User: My target is an MRH domain of the human cation-independent mannose-6-phosphate receptor, which delivers enzymes to lysosomes. The binder is a nanobody.

Target sequence: DNCEVKDPRHGNLYDLKPLGLNDTIVSAGEYTYYFRVCGKLSSDVCPTSDKSKVVSSCQEKREPQGFHKVAGLLTQKLTYENGLLKMNFTGGDTCHKVYQRSTAIFFYCDRGTQRPVFLKETSDCSYLFEWRTQYACPP

Starting nanobody: QLQLVESGGGLVQAGGSMRLSCAASGTIEFDSMGWHRQAPGKQRELVAKIELDRIKYDDSVKGRFTISRDNTKNTVYLQMNSLKVEDTAVYYCAALDKDDDGLSYWGQGTQVTVSS

What does the site look like?

Model: It spans the target's D44 to K51, E63 to K69, and T94 to K97 plus R101. Much of this is loop, with F67, H68 and K69 on a strand. Numbering is sequential along each chain, not by an antibody scheme. All structures and binding outcomes here are computed, not measured. Each trial mutates the best design so far, called the template.

User: The first trial is R54W in CDR2. The arginine packs against target D44 and P47, with a salt bridge and a backbone hydrogen bond to D44. I need a binder at least as good as the template. Does this clear that bar?

Model: Yes, it is predicted to match the template, which stays unchanged. Tryptophan lies against target D44, V45, C46, P47 and H68. Broader packing probably offsets the lost polar bonds.

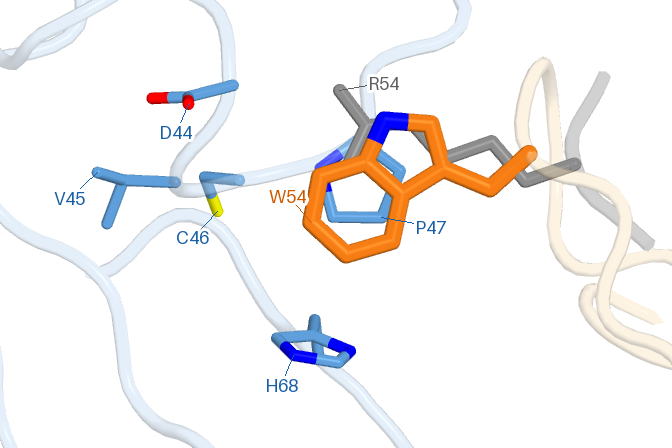
R54W, with the old side chain gray, the new one orange, and target D44, V45, C46, P47 and H68 blue. Only one of the repeated predictions is pictured each time, with dashes for its possible hydrogen bonds; the text follows the consensus of the predictions, so the two can differ.

User: Binder S104, in CDR3, only grazes target Q65. Would S104D be a step backward?

Model: Yes, predicted binding worsens, so serine stays. The variant has no reliable placement on the target, leaving no contacts to explain the loss.

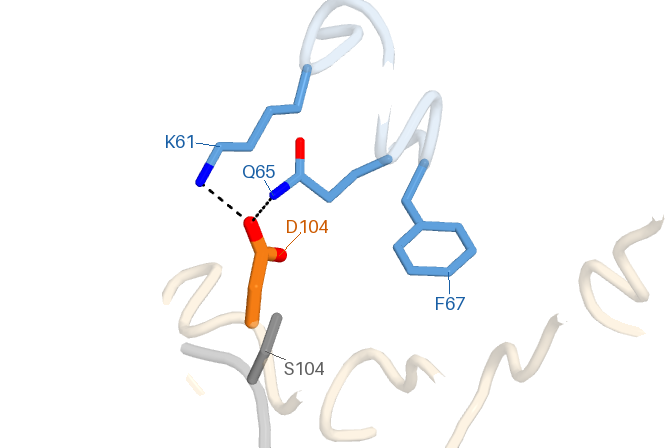
S104D with target K61, Q65 and F67.

User: D97E lengthens a CDR3 acid that has marginal contact with target K69. Would it outcompete the template?

Model: Plausibly not; they look evenly matched in the prediction, and the template stands. Glutamate finds no steady partner. Elsewhere, binder H36 gains a hydrogen bond to target E63 while binder R54 loses its salt bridge, among other shifts that may cancel out.

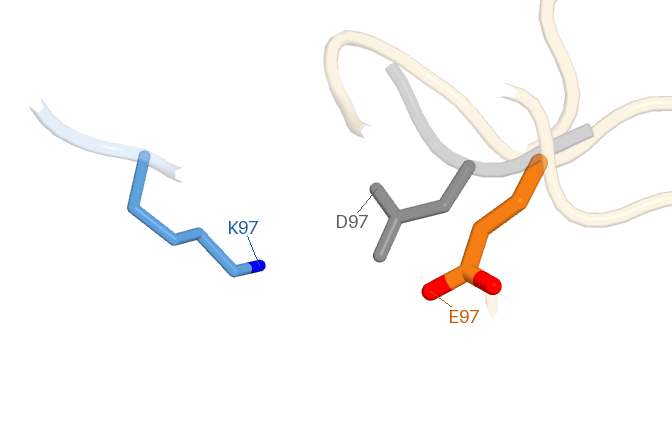
D97E with target K97.

User: S104W puts a large ring in place of the serine grazing target Q65. Summarise the binding consequence.

Model: Enhanced binding is predicted, and S104W joins the template. Tryptophan packs against target Q65 and hydrogen-bonds to its backbone. The indole offers both a broad face and a hydrogen-bond donor, and likely spans a gap that serine could not.

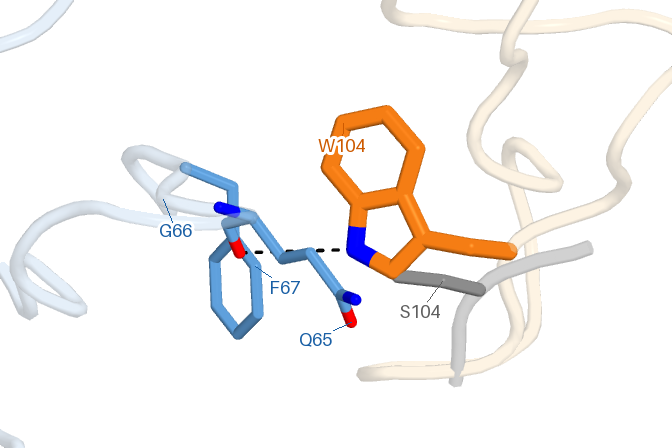
S104W with target Q65, G66 and F67.

User: Binder G102, in CDR3, brushes target F67. How should G102V rank against the new template?

Model: Level with it in predicted binding, so glycine remains. Valine makes no lasting target contact, which suggests that its added bulk goes unused.

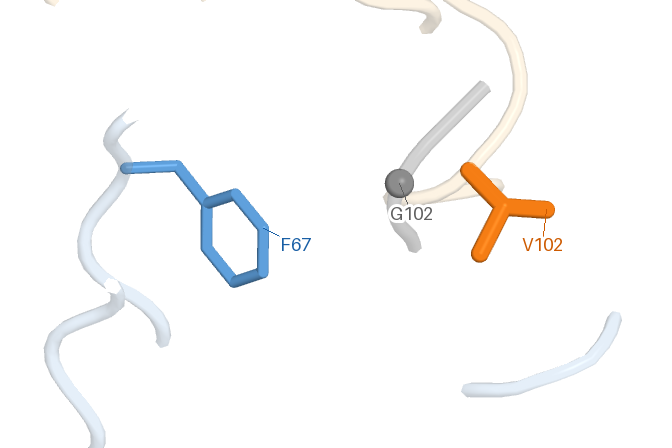
G102V with target F67.

User: L96G removes a CDR3 side chain that rests on target F67. Is the variant at least as good as the template?

Model: No, it is predicted to fall short and is dropped. Glycine loses the contact, and the salt bridges from binder K49 and K56 to target E63 also disappear. Leucine against an aromatic ring buries nonpolar surface, which may help seat the surrounding interface.

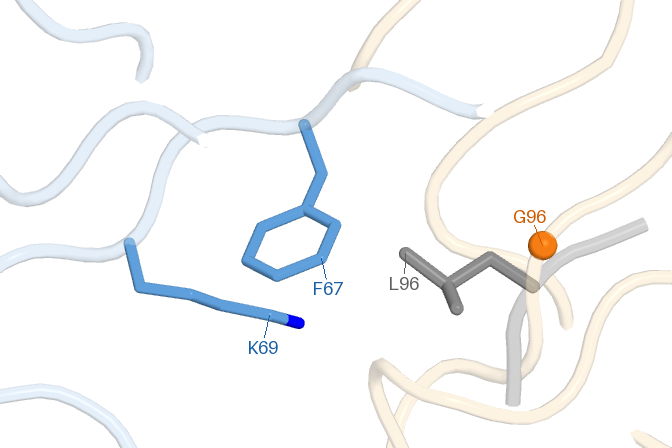
L96G with target F67 and K69.

User: In CDR1, D31 forms a salt bridge with target K69. Would D31W set the binder back?

Model: Yes, predicted binding worsens sharply, and aspartate stays. No dependable bound arrangement emerges. Tryptophan cannot supply the lysine's counter-charge, though its bulk could also be to blame.

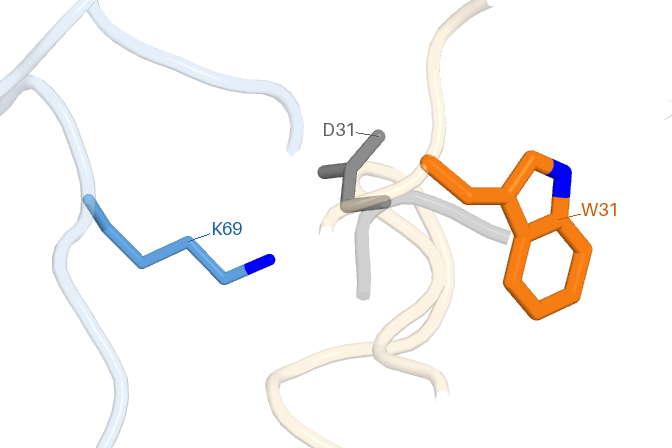
D31W with target K69.

User: In CDR3, D101 hydrogen-bonds to target H96 and forms a salt bridge with target R101, but sits near the target's like-charged E121. Would D101L outcompete the template?

Model: No, it would be expected to lose, so it is not kept. Leucine packs against target H96 but makes neither polar bond. Those bonds seem to be worth more than relief from the nearby negative charge.

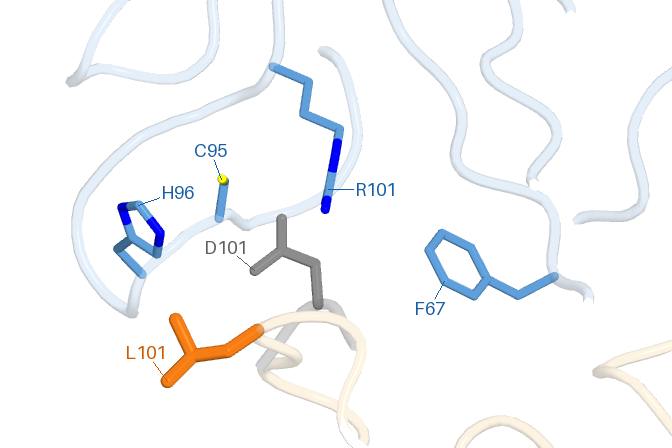
D101L with target F67, C95, H96 and R101.

User: In CDR2, E51 nestles against target P47, F67 and H68, hydrogen-bonding to both the backbone and side chain of H68. What does E51Y do to binding?

Model: Greatly reduced binding is predicted, and the template is unchanged. The variant cannot be placed with confidence. A rigid aromatic ring probably cannot reproduce glutamate's hydrogen bonds in that space.

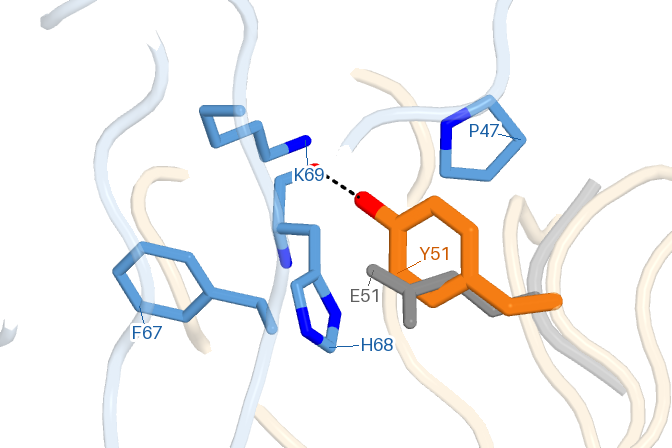
E51Y with target P47, F67, H68 and K69.

User: E51S swaps that same glutamate, bonded to target H68, for a small polar residue. Where does it rank?

Model: Far below the template in predicted binding, so glutamate stays. Again there is no trustworthy pose. Serine is presumably too short to make the same contacts, which suggests that bulk alone does not explain the tyrosine result.

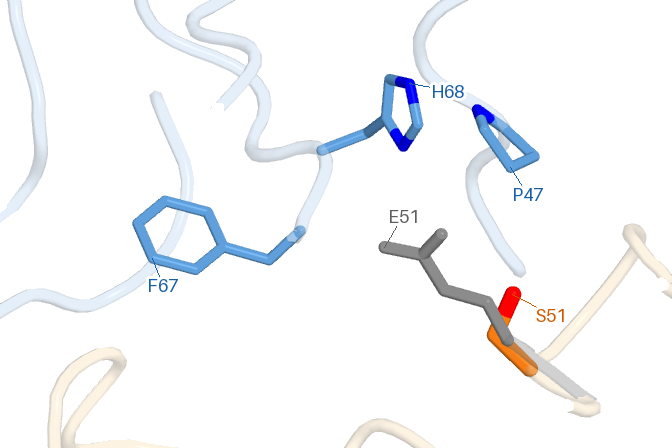
E51S with target P47, F67 and H68.

User: L96D replaces the binder leucine on target F67 with an acid. Does it at least match the template?

Model: No, it falls short in the prediction, and leucine is retained. Aspartate forms a salt bridge with target K69, while binder D31 ends up near the target's like-charged D93. As with glycine, losing the F67 packing is the likely cost, and a new charge pair does not appear to repay it.

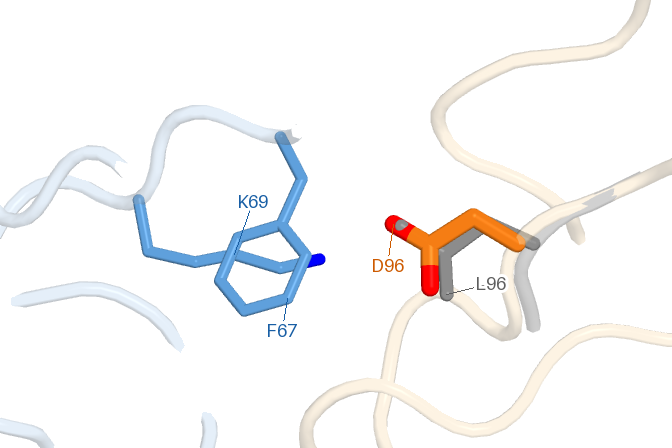
L96D with target F67 and K69.

User: Binder R54 still pairs with target D44 and leans on P47. Would R54H be a step backward?

Model: No, a predicted step forward, and R54H enters the template. Histidine keeps the P47 packing and hydrogen-bonds to both the backbone and side chain of D44. Binder D53 also gains a hydrogen bond to the backbone of target T48. The salt bridge seems dispensable, as it did with tryptophan, and a compact ring that preserves hydrogen bonding may fit this loop better.

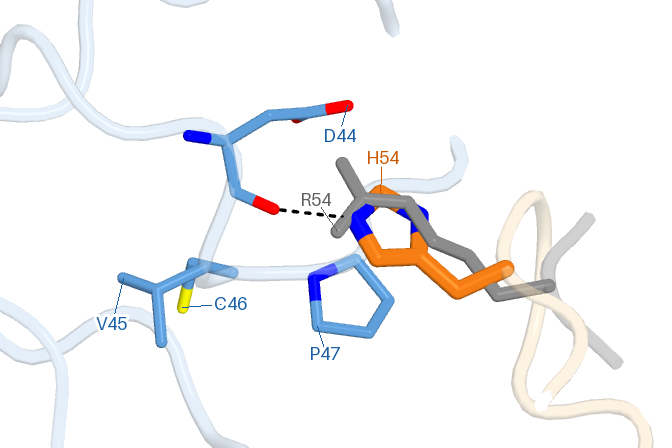
R54H with target D44, V45, C46 and P47.

User: In this template, binder G102 has no steady target contact. Would G102R outcompete it?

Model: Yes, the prediction suggests it would, and the mutation is carried forward. Arginine packs against target H96. Elsewhere in CDR3, D97 gains a salt bridge with target K97, while D99 packs against target T94 and forms a backbone-to-backbone hydrogen bond with H96. The benefit may come from the whole loop settling against the target.

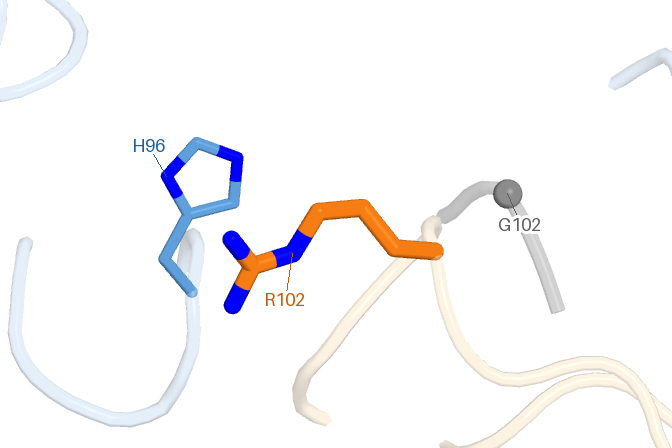
G102R with target H96.

User: R102T shortens that new side chain lying against target H96. Sum up the effect on binding.

Model: Essentially unaltered binding is predicted, so arginine stays. Threonine only skims H96, and some packing is lost elsewhere. Arginine's charge and length thus appear unnecessary. The contacts do not explain why threonine holds up when valine brought no gain, though valine was tried on an earlier template.

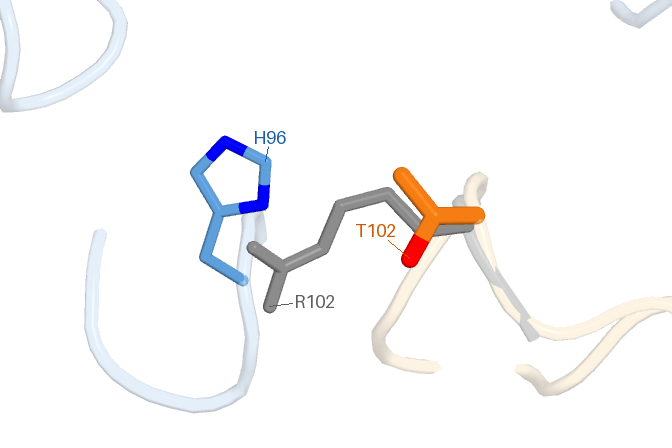
R102T with target H96.

User: In CDR2, K49 forms a salt bridge with target E63 and hydrogen-bonds to the backbone of target G66. How should K49I rank against the template?

Model: Far below it, by prediction, and lysine is kept. No convincing complex emerges. Isoleucine lacks the charged amino group behind both interactions, which probably accounts for the loss.

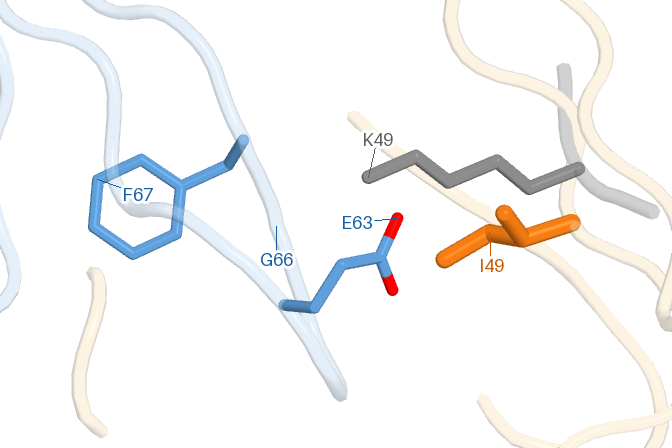
K49I with target E63, G66 and F67.

User: E51L puts a nonpolar side chain where the binder's glutamate meets target P47, F67 and H68. Does it clear the bar set by the template?

Model: No, modelled binding falls short, and the template stands. Leucine still packs against P47 but loses F67 and H68. Together with tyrosine and serine, this suggests that the position needs glutamate's combination of reach and hydrogen-bond acceptors.

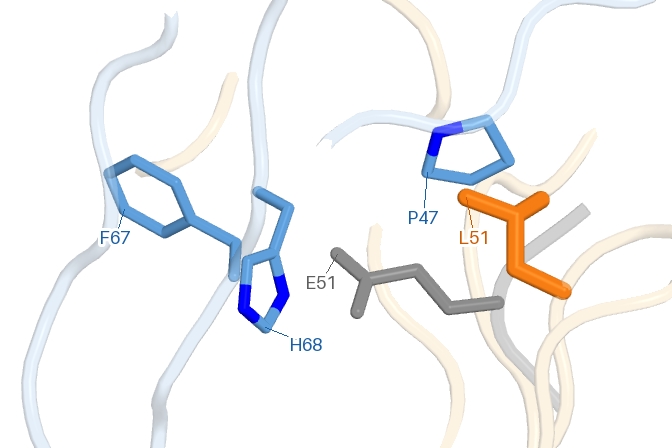
E51L with target P47, F67 and H68.

User: Which design is best overall?

Model: The one carrying R54H, G102R and S104W. Its predicted binding is far better than the starting nanobody's, and its interface is modelled with confidence.

Final sequence: QLQLVESGGGLVQAGGSMRLSCAASGTIEFDSMGWHRQAPGKQRELVAKIELDHIKYDDSVKGRFTISRDNTKNTVYLQMNSLKVEDTAVYYCAALDKDDDRLWYWGQGTQVTVSS

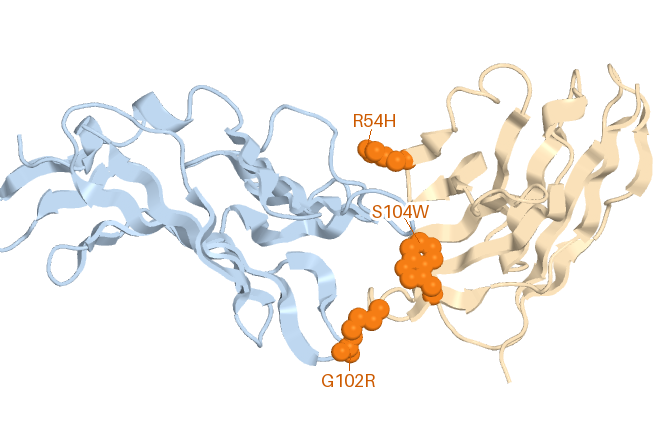
The final complex, with the target pale blue, the binder pale orange, and the side chains changed by R54H, G102R and S104W as orange spheres.

User: What does this target want from a binder?

Model: The predictions favor well-matched polar side chains above all: binder E51 hydrogen-bonding to target H68, binder K49 reaching target E63 and the G66 backbone, and binder D31 pairing with target K69. The largest predicted losses come at these positions. In CDR3, they also favor nonpolar L96 against target F67 and acidic D101 opposite target R101.

The predicted gains come from a large aromatic at binder position 104 against target Q65, a compact hydrogen-bonding ring at 54 beside target D44 and P47, and arginine at 102 near target H96, where threonine does about as well.

The predictions argue against trading the charged side chains at binder positions 31, 49, 51 and 101 for hydrophobic ones, shortening E51 to serine, giving up L96's packing even for a salt bridge, or placing aspartate at 104.